Biochemist: How does a binder grip a site that mixes greasy and aromatic side chains with arginines and an exposed, glycine-rich loop? That is the problem posed by this nuclear transport factor 2 family protein from Hyphomicrobiales. Our binder is a nanobody, and both chains are numbered sequentially.

Target: MMDFWKTEERLWREGAPAYEELMTGDCIMVFGPVGILERDRIAESIRAAPRWSSVEMSDQIVREHGGKVVILAYRARAEREGGGAYDACCTSTYIREGDVWRIAHHQQSPV

Starting nanobody: DVQLQASGGGSVQAGGSLRLSCVASQNLLGAPFVGWYRQVPGSQRERVALEFSIVLLSAGSVEGRFTISRDNAKNSIYLQMNNLKPEDSAVYYCRAYYSGWYWGQGTQVTVSS

This is the structural model for those sequences.
Amino acid sequence: MMDFWKTEERLWREGAPAYEELMTGDCIMVFGPVGILERDRIAESIRAAPRWSSVEMSDQIVREHGGKVVILAYRARAEREGGGAYDACCTSTYIREGDVWRIAHHQQSPV
Amino acid sequence: DVQLQASGGGSVQAGGSLRLSCVASQNLLGAPFVGWYRQVPGSQRERVALEFSIVLLSAGSVEGRFTISRDNAKNSIYLQMNNLKPEDSAVYYCRAYYSGWYWGQGTQVTVSS
């Protein structure tokens, strides 16, 4: 079983190459003030954005369906270099494509 | 309360550059969102360049020419505007999220041909 929580941390801390490796071909992400982003727009938008230096995840819930779908829900506290904290409730959906797990959906809701 | 003060607008010829600044009354380090919007008379404010958490997005018509950035030590958000066109003329507004939404006052950009 893939360590989905390590993979989830990569989404916060790593840049576009990680996303291109991890996303399904039809991945969607939702960032309320920005809107709904599809895969090519996600890759481009991540490339230009700054990264969080750390993220702590809590209230973690995992739901598995048929050995092919994993849904994560969690609370995140992310910090930039130099301090300052951002809190959000998040969801992610991973799907199995052959022998590989890929993220199909991610959403952040600031709290 | 958070106050945002936008400045740096002005008149410029097409092809020129401007840098808009927006100074916040509070620290920006933890703010998940900073953004620039613009408005021409008779229209709604449109998104220009936004940064939210792990994504940064620019409007299609300005993509590649305008860059949002921030300097957290100066509590400032910037919009670098290059290769300006007459259709970029508008009032520009900054916006931030701190646990609520805040708008800055507008700064006028006028691009002459």
């Amino acid at each position: 079983m893939m360590d989905f929580w390590k993979t989830e941390e990569r989404l916060w801390r790593e840049g576009a190459p990680a996303y291109e490796e991890l996303m399904t071909g039809d991945c969607i992400m939702v960032f309320g003030p920005v809107g709904i982003l599809e895969r090519d727009r996600i890759a481009e938008s991540i490339r230009a954005a700054p990264r969080w230096s750390s993220v702590e995840m809590s209230d973690q819930i995992v739901r598995e369906h048929g050995g092919k779908v994993v849904i994560l829900a969690y609370r995140a506290r992310a910090e930039r270099e130099g301090g300052g904290a951002y809190d959000a409730c998040c969801t992610s959906t991973y799907i199995r494509e052959g022998d590989v797990w890929r993220i199909a959906h991610h959403q952040q809701s600031p709290v | 309360d958070v106050q945002l003060q936008a400045s740096g607008g002005g008149s410029v010829q097409a092809g020129g550059s401007l840098r808009l600044s927006c100074v916040a009354s509070q620290n920006l380090l933890g703010a998940p969102f900073v953004g620039w919007y613009r408005q021409v008379p008779g229209s709604q404010r449109e998104r220009v360049a936004l940064e939210f958490s792990i994504v940064l997005l620019s409007a299609g018509s300005v993509e590649g020419r305008f860059t949002i950035s921030r300097d957290n030590a100066k509590n400032s958000i910037y919009l670098q505007m290059n290769n300006l066109k007459p259709e970029d003329s508008a009032v520009y507004y900054c916006r931030a999220y701190y646990s609520g939404w805040y708008w800055g006052q507008g700064t006028q950009v006028t691009v002459s041909s």

Structural biologist: Every structure and outcome here is computed, not measured. The nanobody starts with its CDR2 loop across the target's hydrophobic surface and CDR1 near the glycines.

Biochemist: Compared with this parent sequence, does Gly30Pro with Pro32Leu in CDR1 improve predicted binding?

Structural biologist: No, it declines. Gly30 grazes the target's Gly84 to Tyr86, whereas proline makes no steady contact. Leu32 still meets target Tyr86, but binder Ser53 loses its hydrogen bond to target Trp52. Moving the rigid proline may reshape the loop.

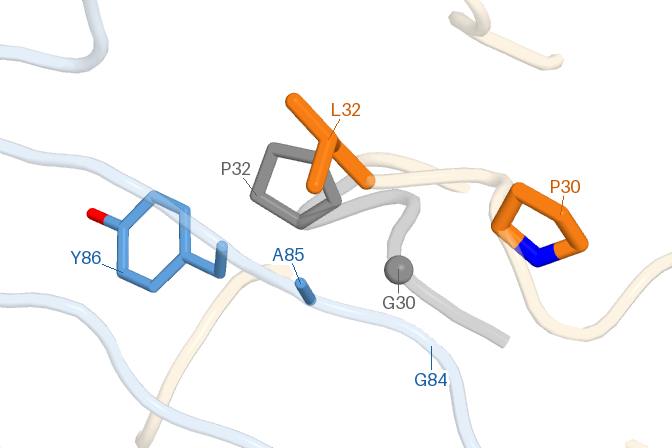
Pro32Leu and Gly30Pro near target Gly84, Ala85 and Tyr86, with old side chains gray, new ones orange and target residues blue. Only one of the repeated predictions is pictured each time, with dashes for its possible hydrogen bonds; the text goes by what most predictions agree on, which may be fewer bonds.

Biochemist: True or false: Ser53Val with Val55Phe in CDR2 boosts predicted affinity.

Structural biologist: False; it goes down. Phe55 reaches further, adding target Ile42 and Ile46, but Val53 cannot make serine's hydrogen bonds to target Trp52 and Gln108. Binder Glu51 also loses its salt bridge to target Arg80. Extra hydrophobic contact apparently fails to compensate.

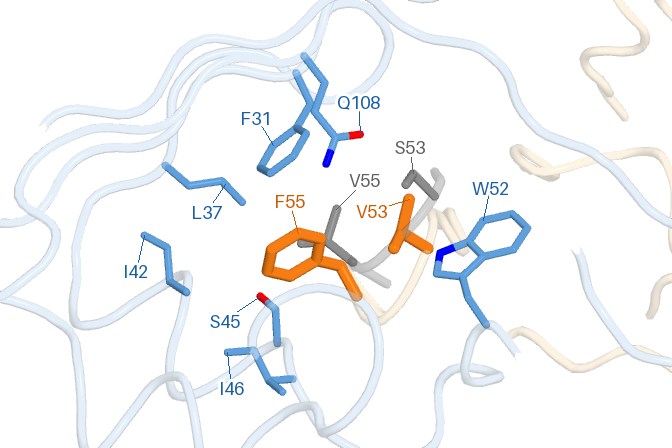
Val55Phe and Ser53Val with target Phe31, Ile42, Ile46, Trp52 and Gln108.

Biochemist: Does Leu29Glu with Ser53Asn make a better or a worse binder?

Structural biologist: A far worse one, by prediction, with no reliable docking. Leu29 in CDR1 rests against target Gly82 and Gly83, which offer glutamate no countercharge, and asparagine may be too large for serine's place.

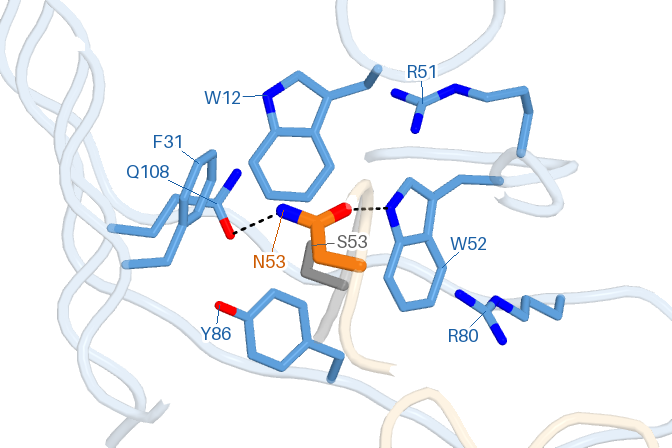
Ser53Asn near target Trp52, Tyr86 and Gln108.

Biochemist: Would the nanobody bind better or worse after Ser53Lys and Leu57Tyr?

Structural biologist: Much worse, the prediction says, and its placement is uncertain. Lysine could bring a positive charge near target Arg80. Tyrosine may crowd the patch that CDR2's Leu57 covers, target Val34, Leu37, Arg41 and Ser45.

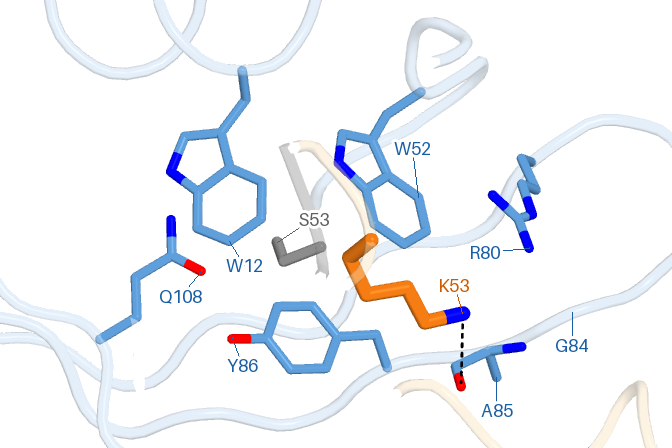
Ser53Lys near target Trp52, Arg80 and Gln108.

Biochemist: Does Ser53Asn with Leu57Ile reduce predicted affinity?

Structural biologist: Yes, it seems to, and the nanobody shifts. Asn53 hydrogen-bonds to target Arg80 instead of Trp52 and Gln108, Ile57 retains only target Val34, and the salt bridge goes. Even similar side chains seem to fit differently here.

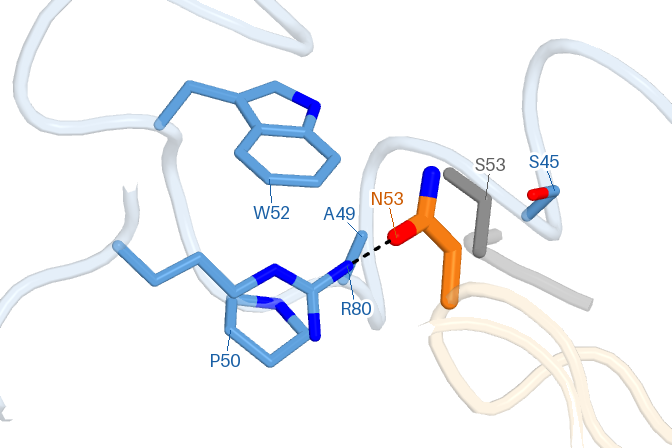
Ser53Asn near target Ala49, Trp52 and Arg80, with the old binder laid onto the new pose.

Biochemist: Against the parent sequence, does Leu29Gly with Tyr97Leu improve predicted binding?

Structural biologist: Yes, it improves. Gly29 only brushes the loop that leucine leaned on, while CDR3's Leu97 keeps tyrosine's contact with target Pro110. Binder Asn27 gains a hydrogen bond to the backbone of target Gly82. Removing a side chain may let the loops approach, though neither mutation is isolated. Both enter the parent sequence.

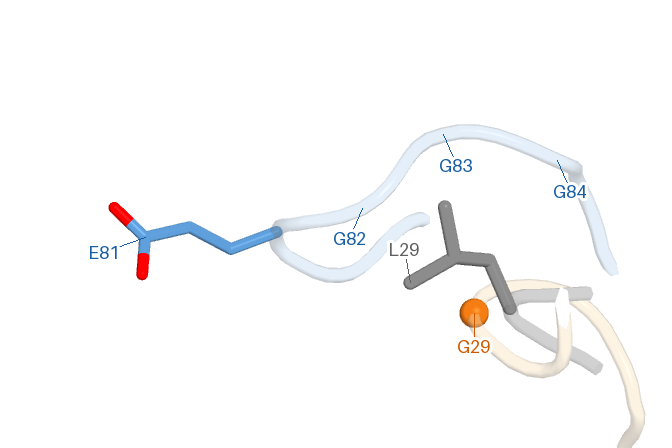
Leu29Gly beside target Glu81 to Gly84.

Biochemist: True or false: Gly29Ser, Leu50Pro and Ser58His together boost predicted affinity.

Structural biologist: False; it drops sharply, leaving no dependable complex. In the parent's CDR2, Leu50 touches target Val34 and the Ser58 backbone hydrogen-bonds to target Arg41. Proline could distort that stretch, or serine could crowd the glycine loop.

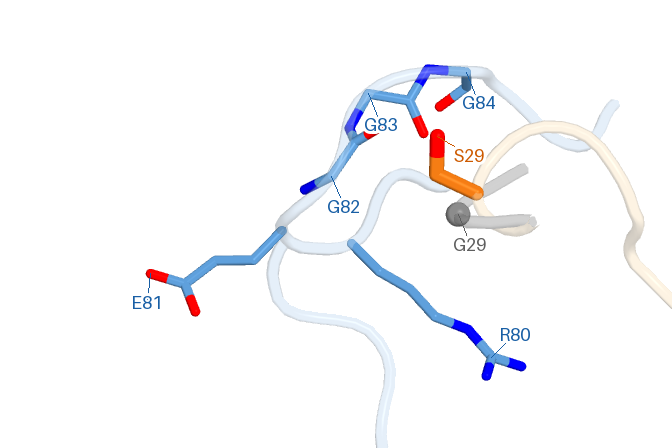
Gly29Ser near target Arg80 to Gly84, with the variant laid onto the earlier pose.

Biochemist: Is the candidate with Phe52Pro and Ser53Gly a better or a worse binder?

Structural biologist: Far worse in the prediction, with no clear binding mode. CDR2's Phe52 spans target Phe31, Pro33, Val34, Tyr86 and Pro110. Losing that ring and serine's hydroxyl probably removes both hydrophobic and polar anchoring.

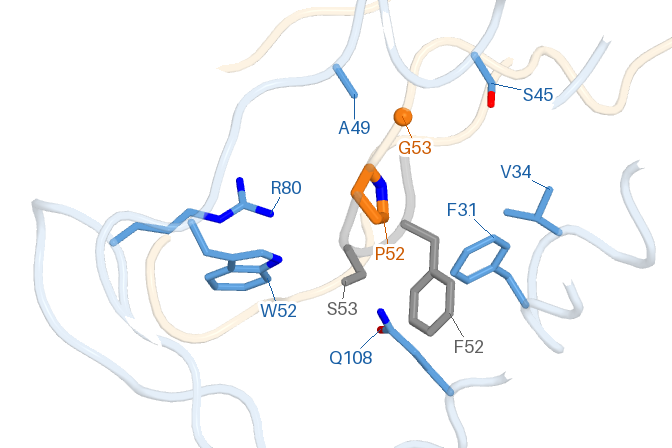
Phe52Pro and Ser53Gly near target Phe31, Val34, Trp52 and Gln108, with the variant laid onto the earlier pose.

Biochemist: Would binding be better or worse after Glu51Ile and Ile54Val in CDR2?

Structural biologist: Worse, as modelled. Ile51 still touches target Pro50 but cannot pair with Arg80. The shorter Val54 keeps target Phe31, Ile46 and the backbone hydrogen bond to Arg51, yet no longer reaches Tyr19. Either loss could matter.

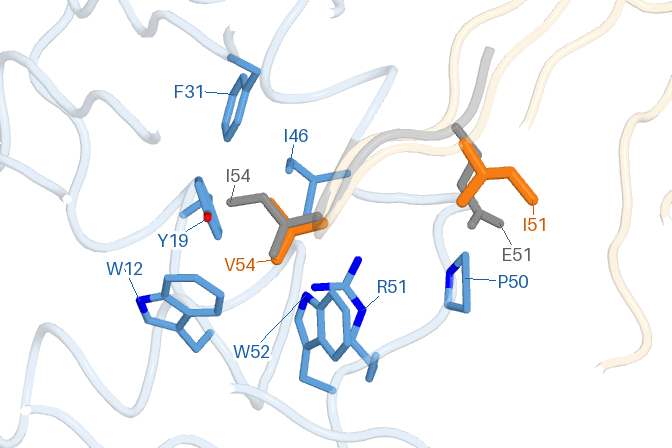
Ile54Val and Glu51Ile with target Tyr19, Phe31, Ile46, Pro50 and Arg51.

Biochemist: Do Ser53Phe, Ile54Val and Leu97Met reduce predicted affinity?

Structural biologist: Yes, greatly. Phe53 nestles among target Trp12, Phe31, Trp52 and Gln108, but the hydroxyl's hydrogen bonds are gone. Val54 loses target Phe31 and Arg51, while Met97 keeps Pro110. Filling the aromatic pocket seems a poor trade for those interactions.

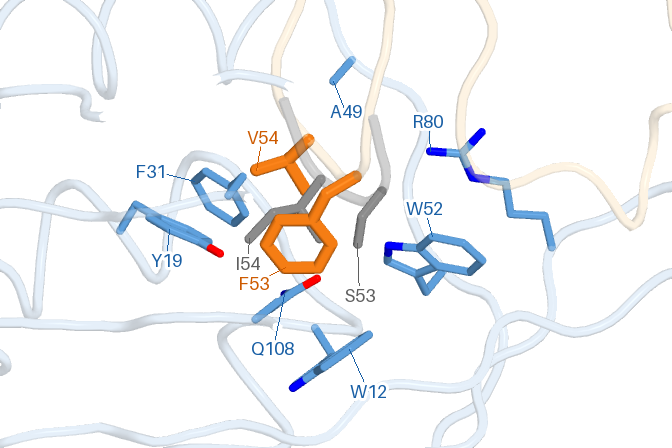
Ser53Phe and Ile54Val among target Trp12, Tyr19, Phe31, Trp52 and Gln108.

Biochemist: Relative to the parent sequence, do Asn27His, Leu50Arg and Leu97Met improve predicted binding?

Structural biologist: Yes, they do. His27 in CDR1 keeps the hydrogen bond to target Gly82 and adds contact with Gly83. Arg50 and Met97 preserve the contacts with target Val34 and Pro110. Binder Gly29 and Ala31 gain backbone hydrogen bonds to target Arg80, and Gly29 another to Gly83, although framework Arg47 releases target Val34. A better-seated CDR1 may explain the gain, but no single mutation can be credited. All three are carried forward.

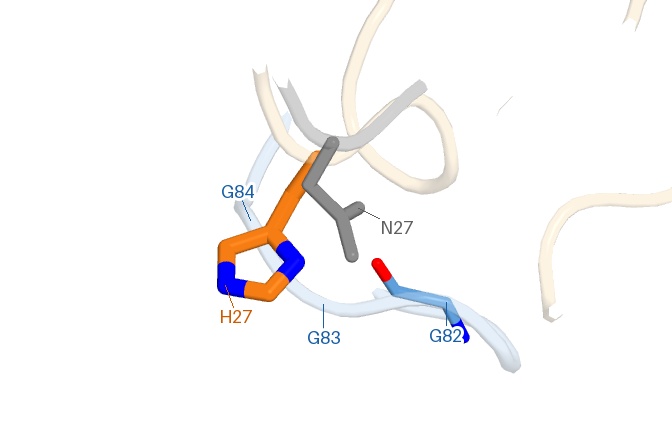
Asn27His beside target Gly82, Gly83 and Gly84.

Biochemist: True or false: Gly30Thr with Phe52Trp boosts predicted affinity.

Structural biologist: False; it falls steeply, and the docking becomes doubtful. Gly30 now bonds backbone to backbone with target Gly83, which a branched residue may hinder. Tryptophan may also overfill phenylalanine's place.

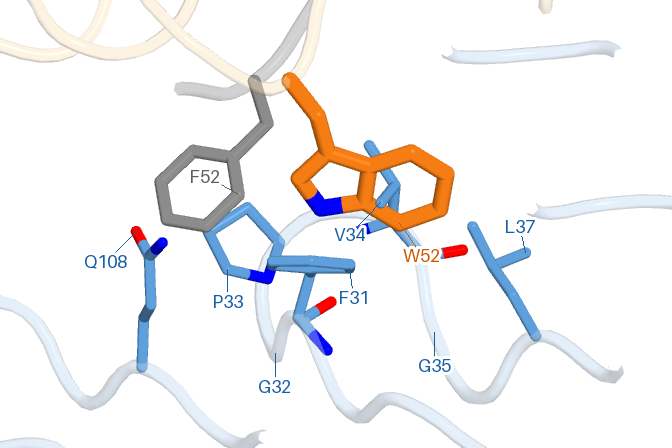
Phe52Trp near target Phe31, Pro33 and Val34, with the variant laid onto the earlier pose.

Biochemist: Does Ala31Pro with Leu57Asn give a better or a worse binder?

Structural biologist: A much worse one, as computed, with no trustworthy pose. Proline could bend the backbone through which Ala31 bonds to target Arg80. Asparagine puts a polar amide where leucine meets target Val34 and Leu37, probably a poor match.

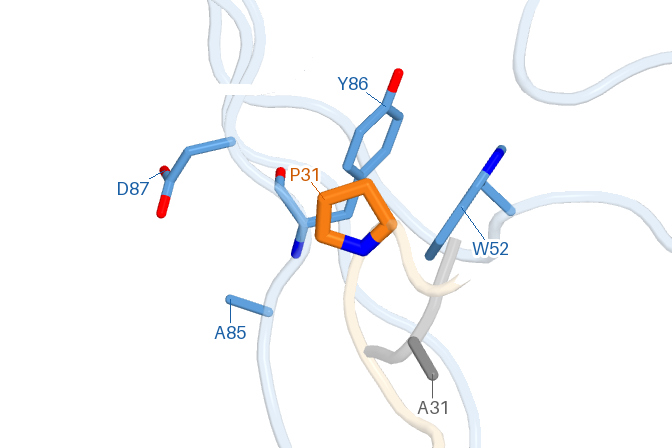
Ala31Pro near target Trp52, Ala85 and Tyr86, with the variant laid onto the earlier pose.

Biochemist: Would it bind better or worse after Gly29Leu, Gly30Val and Ser53Gly?

Structural biologist: Far worse, by prediction, and it cannot be placed reliably. Both parent glycines hydrogen-bond to the backbone of target Gly83, and side chains may obstruct that approach. Serine's hydroxyl disappears too, so the cause is ambiguous.

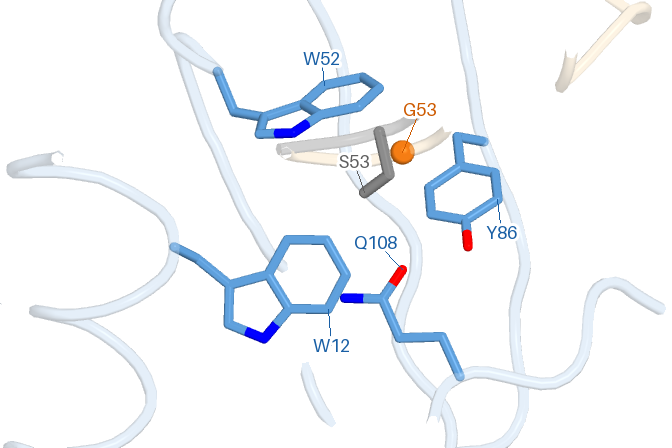
Ser53Gly near target Trp52, Tyr86 and Gln108.

Biochemist: Does Phe52Leu with Ile54Pro reduce predicted affinity?

Structural biologist: Yes, severely; no convincing complex emerges. Leucine offers less surface than the aromatic ring. Proline lacks both isoleucine's reach toward target Tyr19 and a backbone NH, so it might disrupt the hydrogen bond to target Arg51.

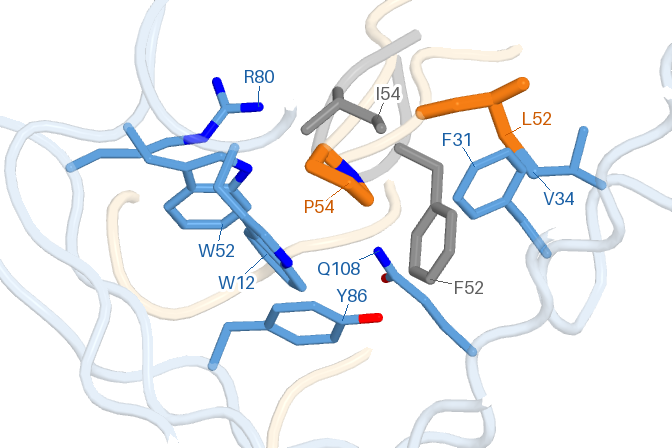
Ile54Pro and Phe52Leu near target Phe31, Val34 and Trp52.

Biochemist: Compared with the parent sequence, does Pro32Phe with Ser53Ala improve predicted binding?

Structural biologist: No, it declines greatly, and the pose is unresolved. Alanine is small like serine but has no hydroxyl for target Trp52 and Gln108. Replacing Pro32, which lies against target Tyr86, may also loosen CDR1.

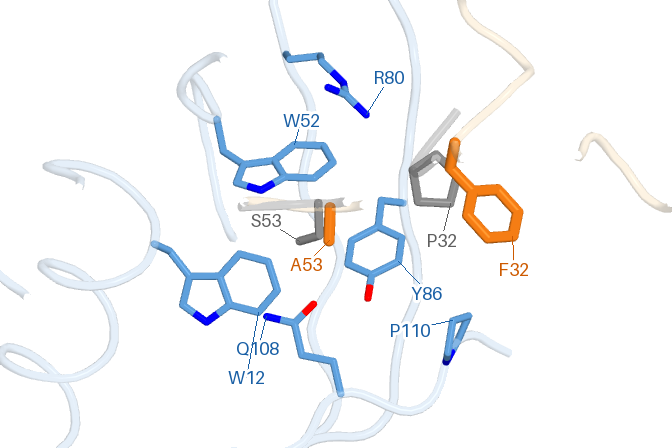
Ser53Ala and Pro32Phe near target Trp52, Tyr86 and Gln108.

Biochemist: True or false: Ser53Gln, Val55Tyr and Leu57Phe boost predicted affinity.

Structural biologist: False; it plunges, with no credible docking. All three enlarge contacting side chains. Val55 and Leu57 already meet target Leu37 and its neighbors, so two rings and a longer polar chain may hold CDR2 off the surface.

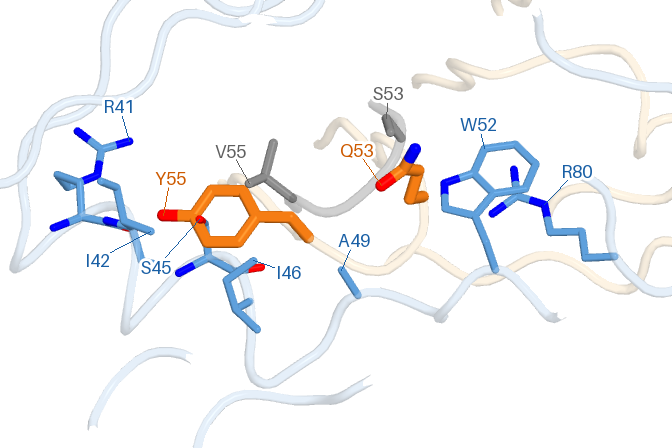
Val55Tyr and Ser53Gln near target Ser45, Ile46 and Trp52, with the variant laid onto the earlier pose.

Biochemist: Do Glu51Ile, Ile54Val and Trp101Asp make a better or a worse binder?

Structural biologist: A far worse one is expected, its position uncertain. The first two were already unfavorable together. Aspartate also replaces the CDR3 ring lying against target Pro33, which may deepen the loss, though the parent sequence differs now.

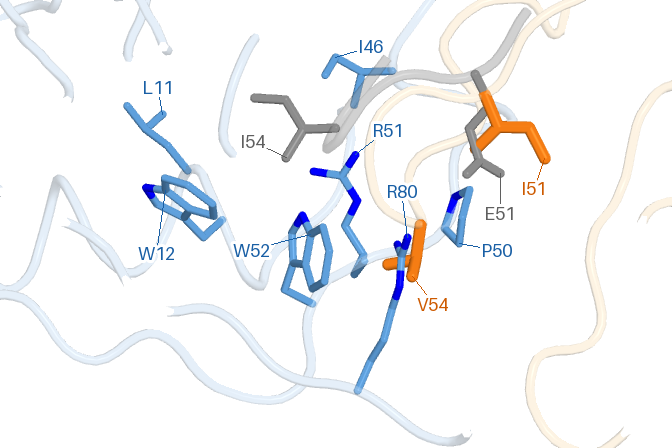
Ile54Val and Glu51Ile near target Ile46, Pro50 and Arg80, with the variant laid onto the earlier pose.

Biochemist: Would binding be better or worse after Phe33Glu, Ser53Tyr and Val55Leu?

Structural biologist: Much worse, as modelled, with no settled arrangement. CDR1's Phe33 covers target Pro33 and Val34, nonpolar partners ill suited to glutamate. Tyrosine and leucine add bulk where serine and valine already fit, possibly crowding CDR2.

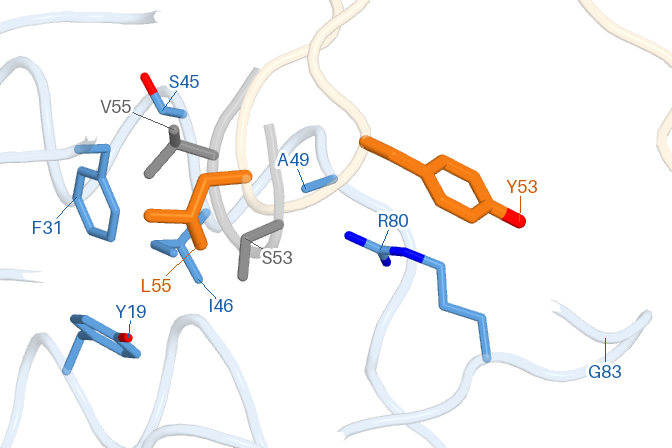
Val55Leu and Ser53Tyr near target Phe31, Ser45, Ile46 and Arg80.

Biochemist: Which candidate is best overall?

Structural biologist: The one carrying Asn27His, Leu29Gly, Leu50Arg and Tyr97Met. It is predicted to bind far better than the start, with moderate confidence in its interface.

Final nanobody: DVQLQASGGGSVQAGGSLRLSCVASQHLGGAPFVGWYRQVPGSQRERVAREFSIVLLSAGSVEGRFTISRDNAKNSIYLQMNNLKPEDSAVYYCRAMYSGWYWGQGTQVTVSS

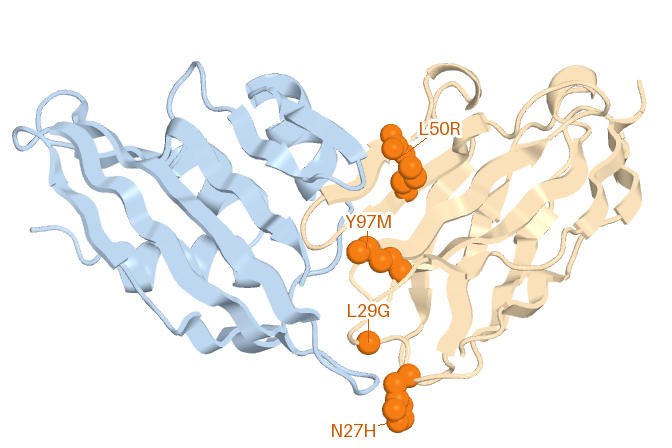
The final complex, with the target pale blue, the binder pale orange and side chains that differ from the start as orange spheres.

Biochemist: What does this target want from a binder?

Structural biologist: The predictions favor a closely fitted CDR2. That means binder Phe52 over target Phe31, Pro33 and Val34, aliphatic Ile54, Val55 and Leu57 along the hydrophobic surface, and Glu51 paired with target Arg80. Position 53 appears to need a small hydroxyl for target Trp52 and Gln108: every candidate replacing that serine fares worse, although each carries other mutations.

In CDR1, they favor His27 and glycines at 29 and 30, with the backbone bonding to the target's Arg80 to Gly83 loop. Binder Pro32, Phe33, Met97 and Trp101 supply nonpolar contacts, while positions 50 and 97 accept some variety. They disfavor extra bulk at 52 to 57, new prolines in these loops, and polar or acidic replacements for the rings and Leu57 that cover hydrophobic patches.